Nanobody design against a PadR family regulator

The nanobody covers a strand surface and its flanking loops and helix edges on the target, a PadR family transcriptional regulator from Nostocaceae. This surface mixes aromatic and aliphatic side chains with polar and charged ones. All structures and binding effects here come from computation, and none has been measured.

Target sequence: MAKHQFLLSSLEQDLLTLLRSHNGFYGLEILNVINQVRSKYKIKLLTCGSLYTTLGRMETQNFITSISSKTEKTPRRRYYTISQSGEEALKLIEEYRDRLASWSK

Starting nanobody: QVQLVESGGGLVQAGGSLRLSCAASRSDYRLNYAGWYRQAPGKQRELVADISGFGSTDYADSVKGRFTIARDNAKNTAYLQMNSLKPEDTAVYYCNAILQRRGSIQLWGQGTQVTVSS

The two are predicted to dock like this:
Amino acid sequence: MAKHQFLLSSLEQDLLTLLRSHNGFYGLEILNVINQVRSKYKIKLLTCGSLYTTLGRMETQNFITSISSKTEKTPRRRYYTISQSGEEALKLIEEYRDRLASWSK
Amino acid sequence: QVQLVESGGGLVQAGGSLRLSCAASRSDYRLNYAGWYRQAPGKQRELVADISGFGSTDYADSVKGRFTIARDNAKNTAYLQMNSLKPEDTAVYYCNAILQRRGSIQLWGQGTQVTVSS
């Protein structure tokens, strides 16, 4: 685990929150679920480009992993799941927010 | 320790049917993603069918219309219904799954033989 403090973007926190409870989704499924929720709260919809850029970065940071169902050269789906590091990162952010809420002199 | 338990393989005549099952050995692990792969002698392992955590399915072209993958969340089990079997379907079939308890892990089953005779 890297020792440095890190801040998750709003989208990164949303993705980790979703995948902590609903793993094994592929990208279009993730997009549709987030946008169904965002639409209910009148939040700007997530684009495919923004999603895949963020998923790629989070995988490089080891916050998520993916399984490709590829065989020979046939294109296949990529299924995402939260890693242990991703769960720990989300818990750290939740703890940080709890400390802010409970702060006293 | 958790394992994937596969069942339902065997010997069947061409045109027949088999139903493969894949379940976690421990009930405190939730089966989410599940995929069936097969490997014939001298060939690479290939995807047959899979089902996402959401429930979306995907099939290899060679089995479309003949095989059906499903997940029964109440029984925590994935199934591969194989109809209209052909000798070309002869292979060892492996279950690959993501299991969730607190985090998640990916596992492969040990494989089950399916043999289709003419």
């Amino acid at each position: 685990m890297a020792k440095h403090q890190f801040l998750l973007s709003s989208l990164e926190q949303d993705l980790l929150t979703l995948l902590r409870s609903h793993n094994g989704f592929y990208g279009l499924e993730i997009l549709n679920v987030i946008n169904q929720v965002r639409s209910k709260y009148k939040i700007k919809l997530l684009t495919c480009g923004s999603l895949y850029t963020t998923l790629g970065r989070m995988e490089t940071q080891n916050f998520i992993t993916s399984i490709s169902s590829k065989t020979e050269k046939t294109p296949r789906r990529r299924y995402y799941t939260i890693s242990q590091s991703g769960e720990e990162a989300l818990k750290l952010i939740e703890e940080y927010r709890d400390r802010l809420a409970s702060w006293s002199k | 320790q958790v394992q994937l338990v596969e069942s339902g393989g065997g010997l069947v005549q061409a045109g027949g049917s088999l139903r493969l099952s894949c379940a976690a050995s421990r009930s405190d692990y939730r089966l989410n993603y599940a995929g069936w792969y097969r490997q014939a002698p001298g060939k690479q392992r290939e995807l047959v069918a899979d089902i996402s955590g959401f429930g979306s399915t995907d099939y290899a072209d060679s089995v479309k219309g003949r095989f059906t993958i499903a997940r029964d969340n109440a029984k925590n089990t994935a199934y591969l219904q194989m109809n209209s079997l052909k000798p070309e379907d002869t292979a060892v079939y492996y279950c690959n799954a993501i299991l969730q308890r607190r985090g998640s892990i990916q596992l492969w089953g040990q494989g089950t033989q399916v043999t289709v005779s003419s």

Residues are numbered sequentially along each chain, not by an antibody scheme. At the start, the binder's CDR2 meets target Gly24, Phe25, Glu29, Ser69, Arg76, Arg77 and Tyr79. CDR1 rests on target Asn23 and Tyr79, while CDR3 reaches target Arg20, Asn23, Ile67 and Thr81. Every replacement is made in the binder, on the current lead, which is the best design so far.

1. Valine in place of Ser104, in CDR3, leaves predicted binding about unchanged. The serine hydrogen-bonds to target Thr81, whereas valine, lacking a hydroxyl, rests against Thr81 and Asn23. The new packing may offset the lost bond. The starting design remains the current lead.

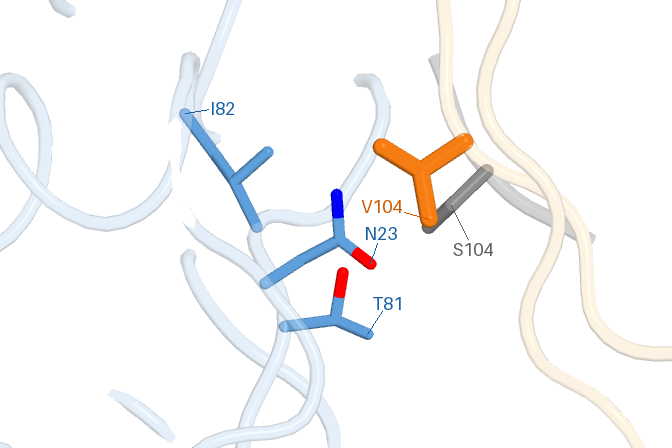
Valine (orange) in place of Ser104 (gray), with target Asn23, Thr81 and Ile82 in blue. Throughout, dashed lines are the polar contacts of just the one model drawn; some don't hold up in repeat predictions, and the text doesn't count them.

2. This step puts threonine in place of Gly53, isoleucine in place of Phe54 and asparagine in place of Asp58, and the design ranks far lower. In the current lead, these CDR2 positions supply, respectively, a backbone hydrogen bond to target Gly24, packing against Phe25 and Glu29, and a salt bridge to Arg76. The variant cannot be placed reliably on the target, and no single replacement can be blamed. All three are dropped.

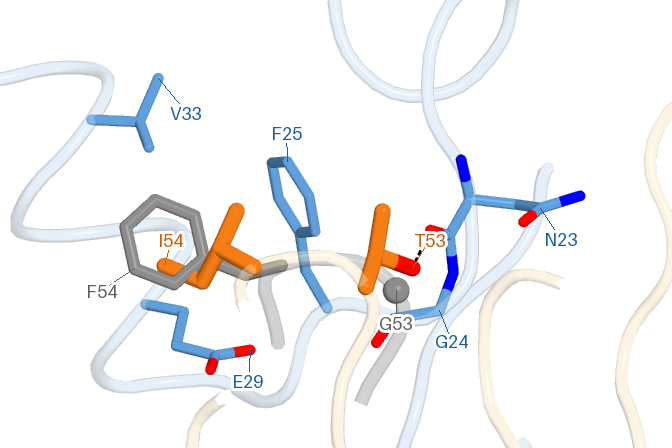
Threonine in place of Gly53 and isoleucine in place of Phe54, near target Gly24, Phe25 and Glu29.

3. With alanine in place of Ser56, in CDR2, predicted binding is reduced. The serine's hydrogen bond to target Glu29 disappears, and alanine only grazes Tyr26, Glu29 and Arg77. A hydroxyl probably suits this charged patch better than a bare methyl group, and Ser56 stays.

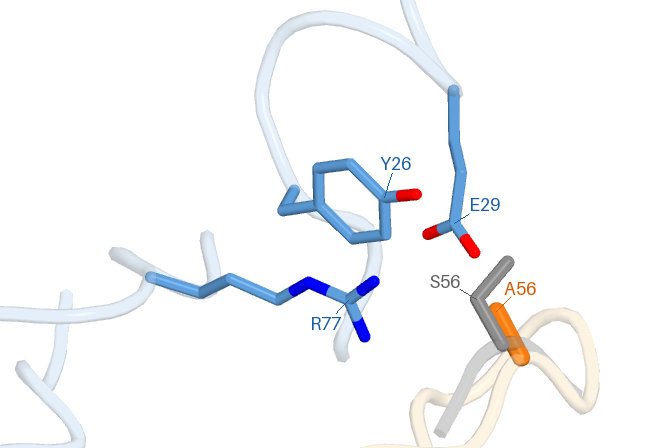
Alanine in place of Ser56, beside target Tyr26, Glu29 and Arg77.

4. Leucine in place of Ile98, in CDR3, improves predicted binding. Isoleucine lies against target Ile67, while leucine reaches both Ile67 and Thr81. Binder Ser104 also gains a hydrogen bond to target Asn23. Leucine branches one carbon farther from the backbone, which may spread its bulk better over these strand residues. This design becomes the current lead.

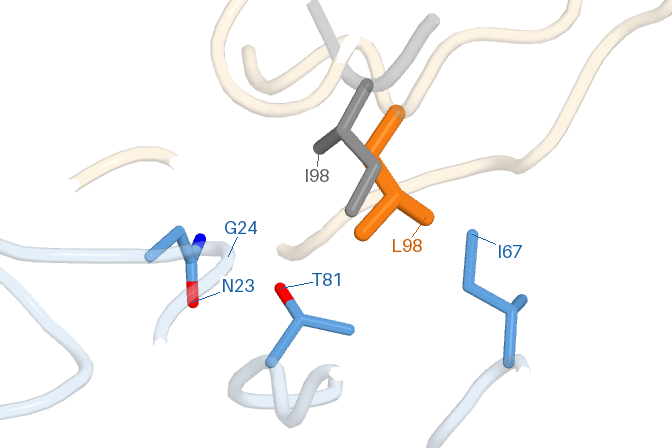
Leucine in place of Ile98, with target Asn23, Ile67 and Thr81.

5. A design with leucine in place of Phe54 ranks about level with the current lead. Either CDR2 side chain sits against target Phe25 and Glu29, suggesting that this contact does not require an aromatic ring. Nearby, binder Ser56 switches its hydrogen bond from target Glu29 to Arg77. The current lead stands.

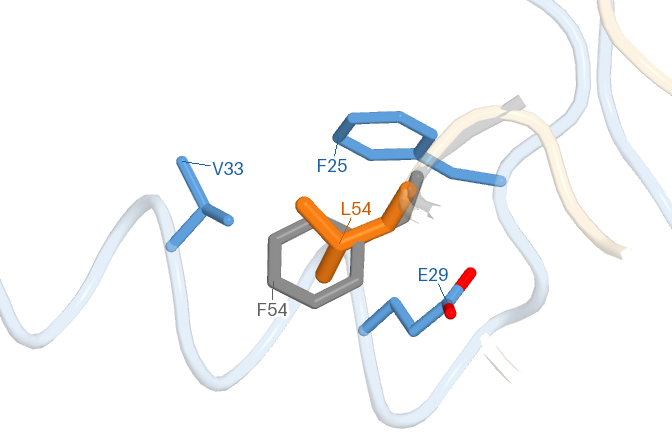
Leucine in place of Phe54, near target Phe25, Glu29 and Val33.

6. Tyrosine in place of Gly53 greatly reduces predicted binding. The glycine bonds backbone to backbone with target Gly24, but the variant has no dependable modelled position on the target. A rigid ring may be hard to accommodate where the chains approach so closely, though there are no contacts to confirm this. Glycine is retained.

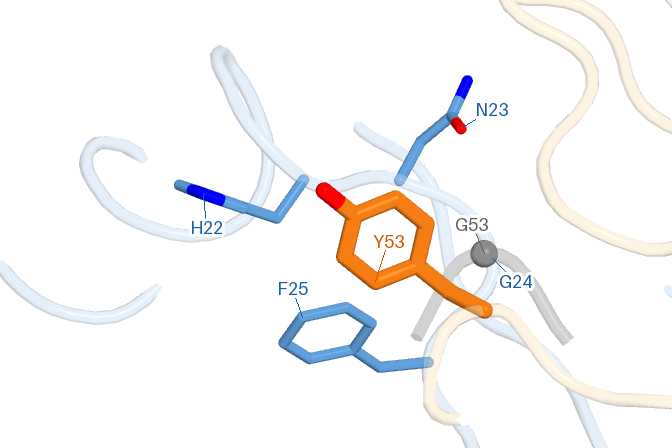
Tyrosine in place of Gly53, by the target loop from His22 to Phe25.

7. With phenylalanine in place of Ser104, the design ranks lower. In the current lead, the serine hydrogen-bonds to target Asn23 and Thr81, and its backbone pairs with that of Ile82. Phenylalanine leans on Asn23 and Ile82 but makes none of these bonds. Binder Gln100 also loses its bonds to target Arg20 and Asn23, while binder Asn32 trades packing on Asn23 for a bond to its backbone. The ring appears to disrupt a polar network and is not kept.

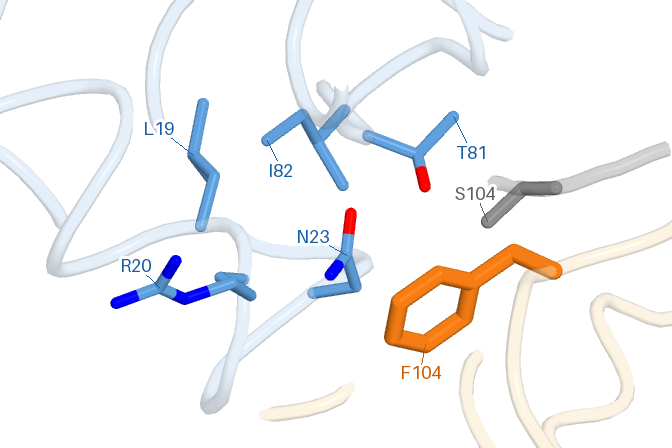
Phenylalanine in place of Ser104, with target Arg20, Asn23, Thr81 and Ile82.

8. Valine in place of Asp50, in CDR2, reduces predicted binding. Aspartate hydrogen-bonds to target Ser69 and Tyr79, whereas valine preserves only the packing against Tyr79. Binder Phe54 gains contact with target Val33, apparently too little to compensate. The target's hydroxyl groups seem to favor an acceptor here, and Asp50 stays.

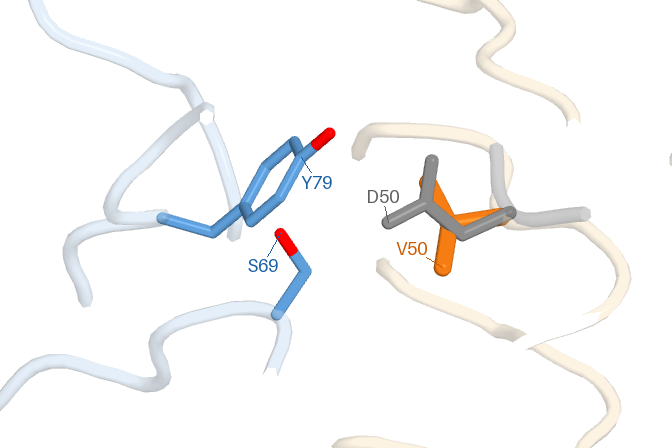
Valine in place of Asp50, beside target Ser69 and Tyr79.

9. Methionine in place of Gly53 makes little difference to predicted binding. The backbone bond to target Gly24 survives, and the new side chain lies along Gly24 and Phe25. Other contacts shift both ways: binder Asn32 gains a bond to target Asn23, for example, while binder Ser56 and Gln100 lose bonds to target Glu29 and Arg20, respectively. Flexibility may let methionine fit where tyrosine does not. The current lead keeps glycine.

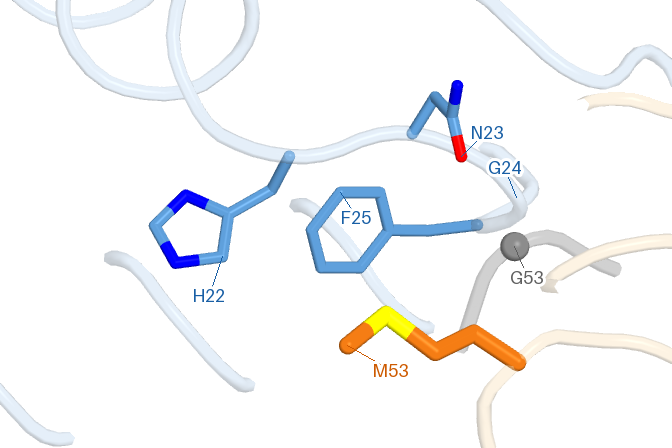
Methionine in place of Gly53, with target Asn23, Gly24 and Phe25.

10. With aspartate in place of Asn32, in CDR1, the ranking is essentially unchanged. The two side chains are similar in shape, and both rest on target Asn23. Binder Arg102 no longer sits near the like charge of target Lys91, but this brings no evident benefit. The replacement is set aside.

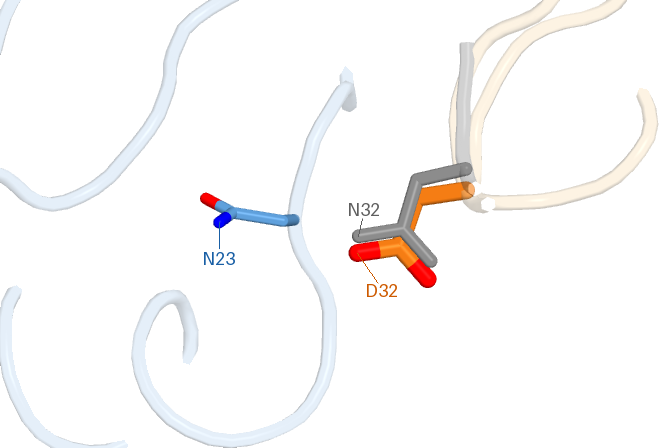
Aspartate in place of Asn32, next to target Asn23.

11. Isoleucine in place of Asn32, serine in place of Gly53 and methionine in place of Tyr59 together reduce predicted binding sharply. The original residues contact target Asn23, Gly24 and Arg76, respectively, the last two through backbone hydrogen bonds. No trustworthy complex emerges for the variant, so the cause is unresolved, and the current lead stands.

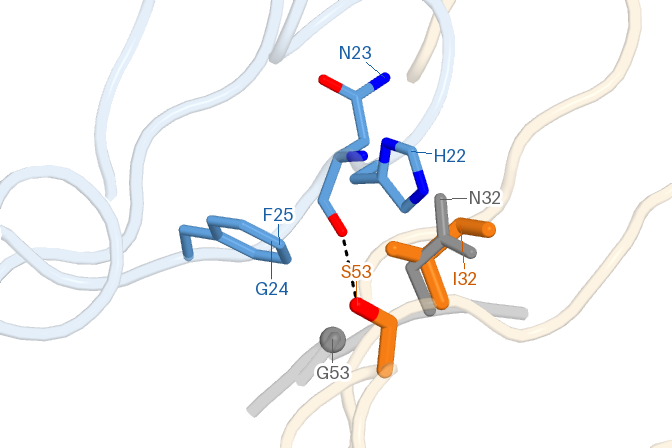
Serine in place of Gly53 and isoleucine in place of Asn32, by target His22 to Phe25.

12. With tryptophan in place of Gly103, in CDR3, the design ranks higher. Glycine offers only a backbone hydrogen bond to target Glu87, whereas tryptophan spreads over Ile82, Ser83, Gln84 and Glu87, where a strand leads into a helix. Binder Arg102 also gains packing and a salt bridge with target Glu87. The broad ring and the new charge pair plausibly both contribute. Trp103 joins the current lead.

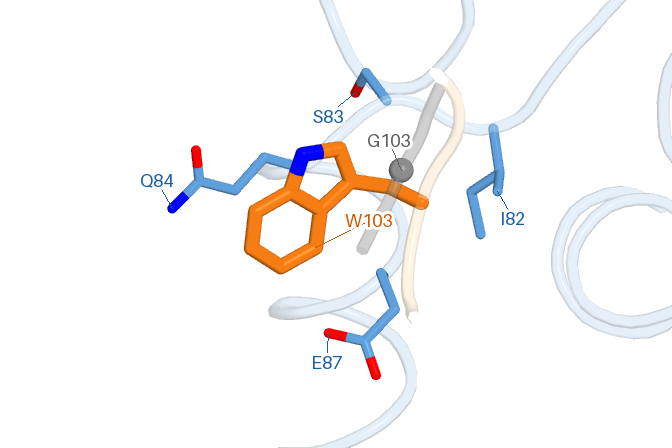
Tryptophan in place of Gly103, with target Ile82, Ser83, Gln84 and Glu87.

13. This step combines glycine in place of Asn32, leucine in place of Phe54 and glutamate in place of Gln106, and predicted binding is improved. Gly32 gives up most contact with target Asn23, and Leu54 maintains the packing on target Phe25 and Glu29. In CDR3, Glu106 still lies against target Ile67 and adds a salt bridge to Lys70. The binder's framework engages too: Tyr37 bonds to the backbone of target Lys70 and touches Thr71, which also bonds to the backbone of binder Leu47. Binder Ser104 loses its bond to target Asn23. The added contacts with the Lys70 loop are a plausible explanation, but no replacement can be credited individually. All three carry forward.

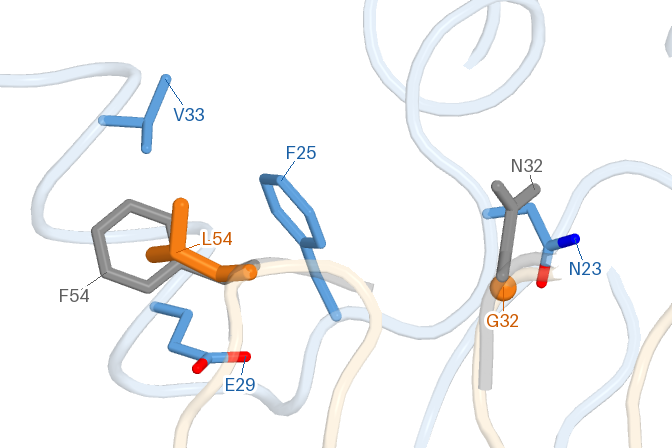
Leucine in place of Phe54 and glycine in place of Asn32, with target Asn23, Phe25 and Glu29.

14. Arginine in place of Gly32, valine in place of Thr57 and asparagine in place of Leu99, one in each CDR, give a design that ranks far lower. Arg32 makes fuller contact with target Asn23, position 57 still only brushes target Arg77, and Asn99 loses leucine's faint touch on Asn23. Despite some new contacts elsewhere, binder Tyr37 leaves target Thr71, and binder Leu98 and Gln100 lose bonds to target Asn23 and Leu19, respectively. This suggests a wider shift of the interface, with no single cause isolated. None is kept.

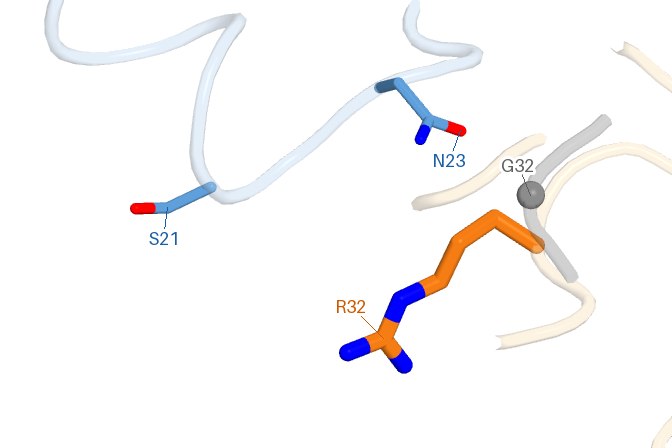
Arginine in place of Gly32, near target Ser21 and Asn23.

15. With tyrosine in place of Ser52, histidine in place of Leu54 and isoleucine in place of Leu98, predicted binding falls steeply. In the current lead, Ser52 bonds to target Glu29 and rests on Tyr79, Leu54 covers target Phe25 and Glu29, and Leu98 spans target Ile67 and Thr81. The variant finds no convincing placement. Crowding in CDR2 is possible but unconfirmed, and the set is discarded.

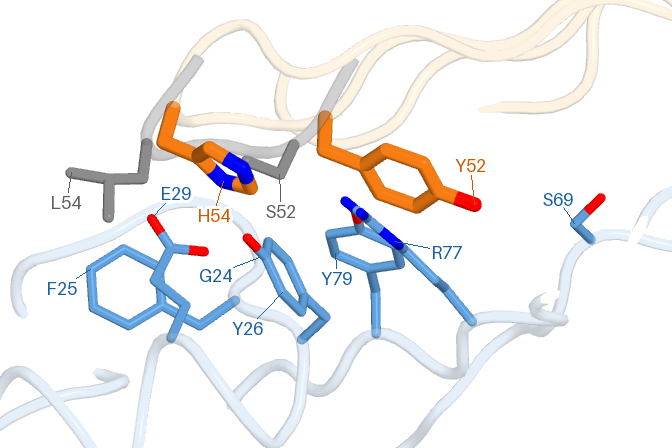
Tyrosine in place of Ser52 and histidine in place of Leu54, with target Phe25, Glu29 and Tyr79.

16. Isoleucine in place of Leu98, made alone, ranks lower. It still contacts target Ile67 and Thr81, but the backbone hydrogen bond from position 98 to target Asn23 is lost, while binder Gln100 gains a bond to that residue. In keeping with step 4, branching next to the backbone seems to fit less well. The drop is smaller than in step 15, implying that the CDR2 pair adds to the loss there. Leu98 stays.

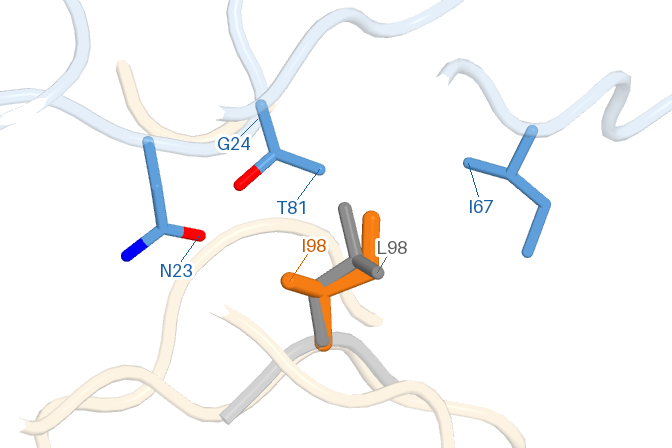
Isoleucine in place of Leu98, with target Asn23, Ile67 and Thr81.

The best design overall is the one from step 13. It carries Gly32, Leu54, Leu98, Trp103 and Glu106, ranks far higher than the start, and has a confidently predicted interface.

Final nanobody: QVQLVESGGGLVQAGGSLRLSCAASRSDYRLGYAGWYRQAPGKQRELVADISGLGSTDYADSVKGRFTIARDNAKNTAYLQMNSLKPEDTAVYYCNALLQRRWSIELWGQGTQVTVSS

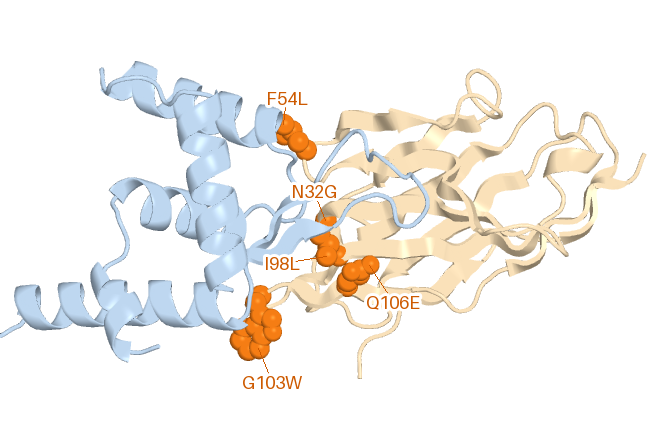
The final complex, with the target pale blue, the binder pale orange and the side chains that differ from the start as orange spheres.

In the binder's CDR3, the predictions favor leucine at 98 over target Ile67 and Thr81, and tryptophan at 103 across the stretch from target Ile82 to Glu87, with binder Arg102 pairing with Glu87. Position 104 suits a small residue such as serine. Glutamate at 106 facing target Lys70, with binder Tyr37 and Leu47 on the same target loop, belongs to the favored design, although its separate contribution is untested.

In CDR2, they favor aspartate at 50 toward target Tyr79, a hydroxyl at 56 near target Glu29 and Arg77, and leucine or phenylalanine at 54 against target Phe25. Glycine or methionine at 53 preserves the backbone bond to target Gly24. Binder Ser52 and Asp58 keep polar contacts with target Glu29 and Arg76, but are varied only in combinations. The predictions disfavor aromatic rings at 53 and 104, nonpolar replacements at 50 and 56, and isoleucine at 98.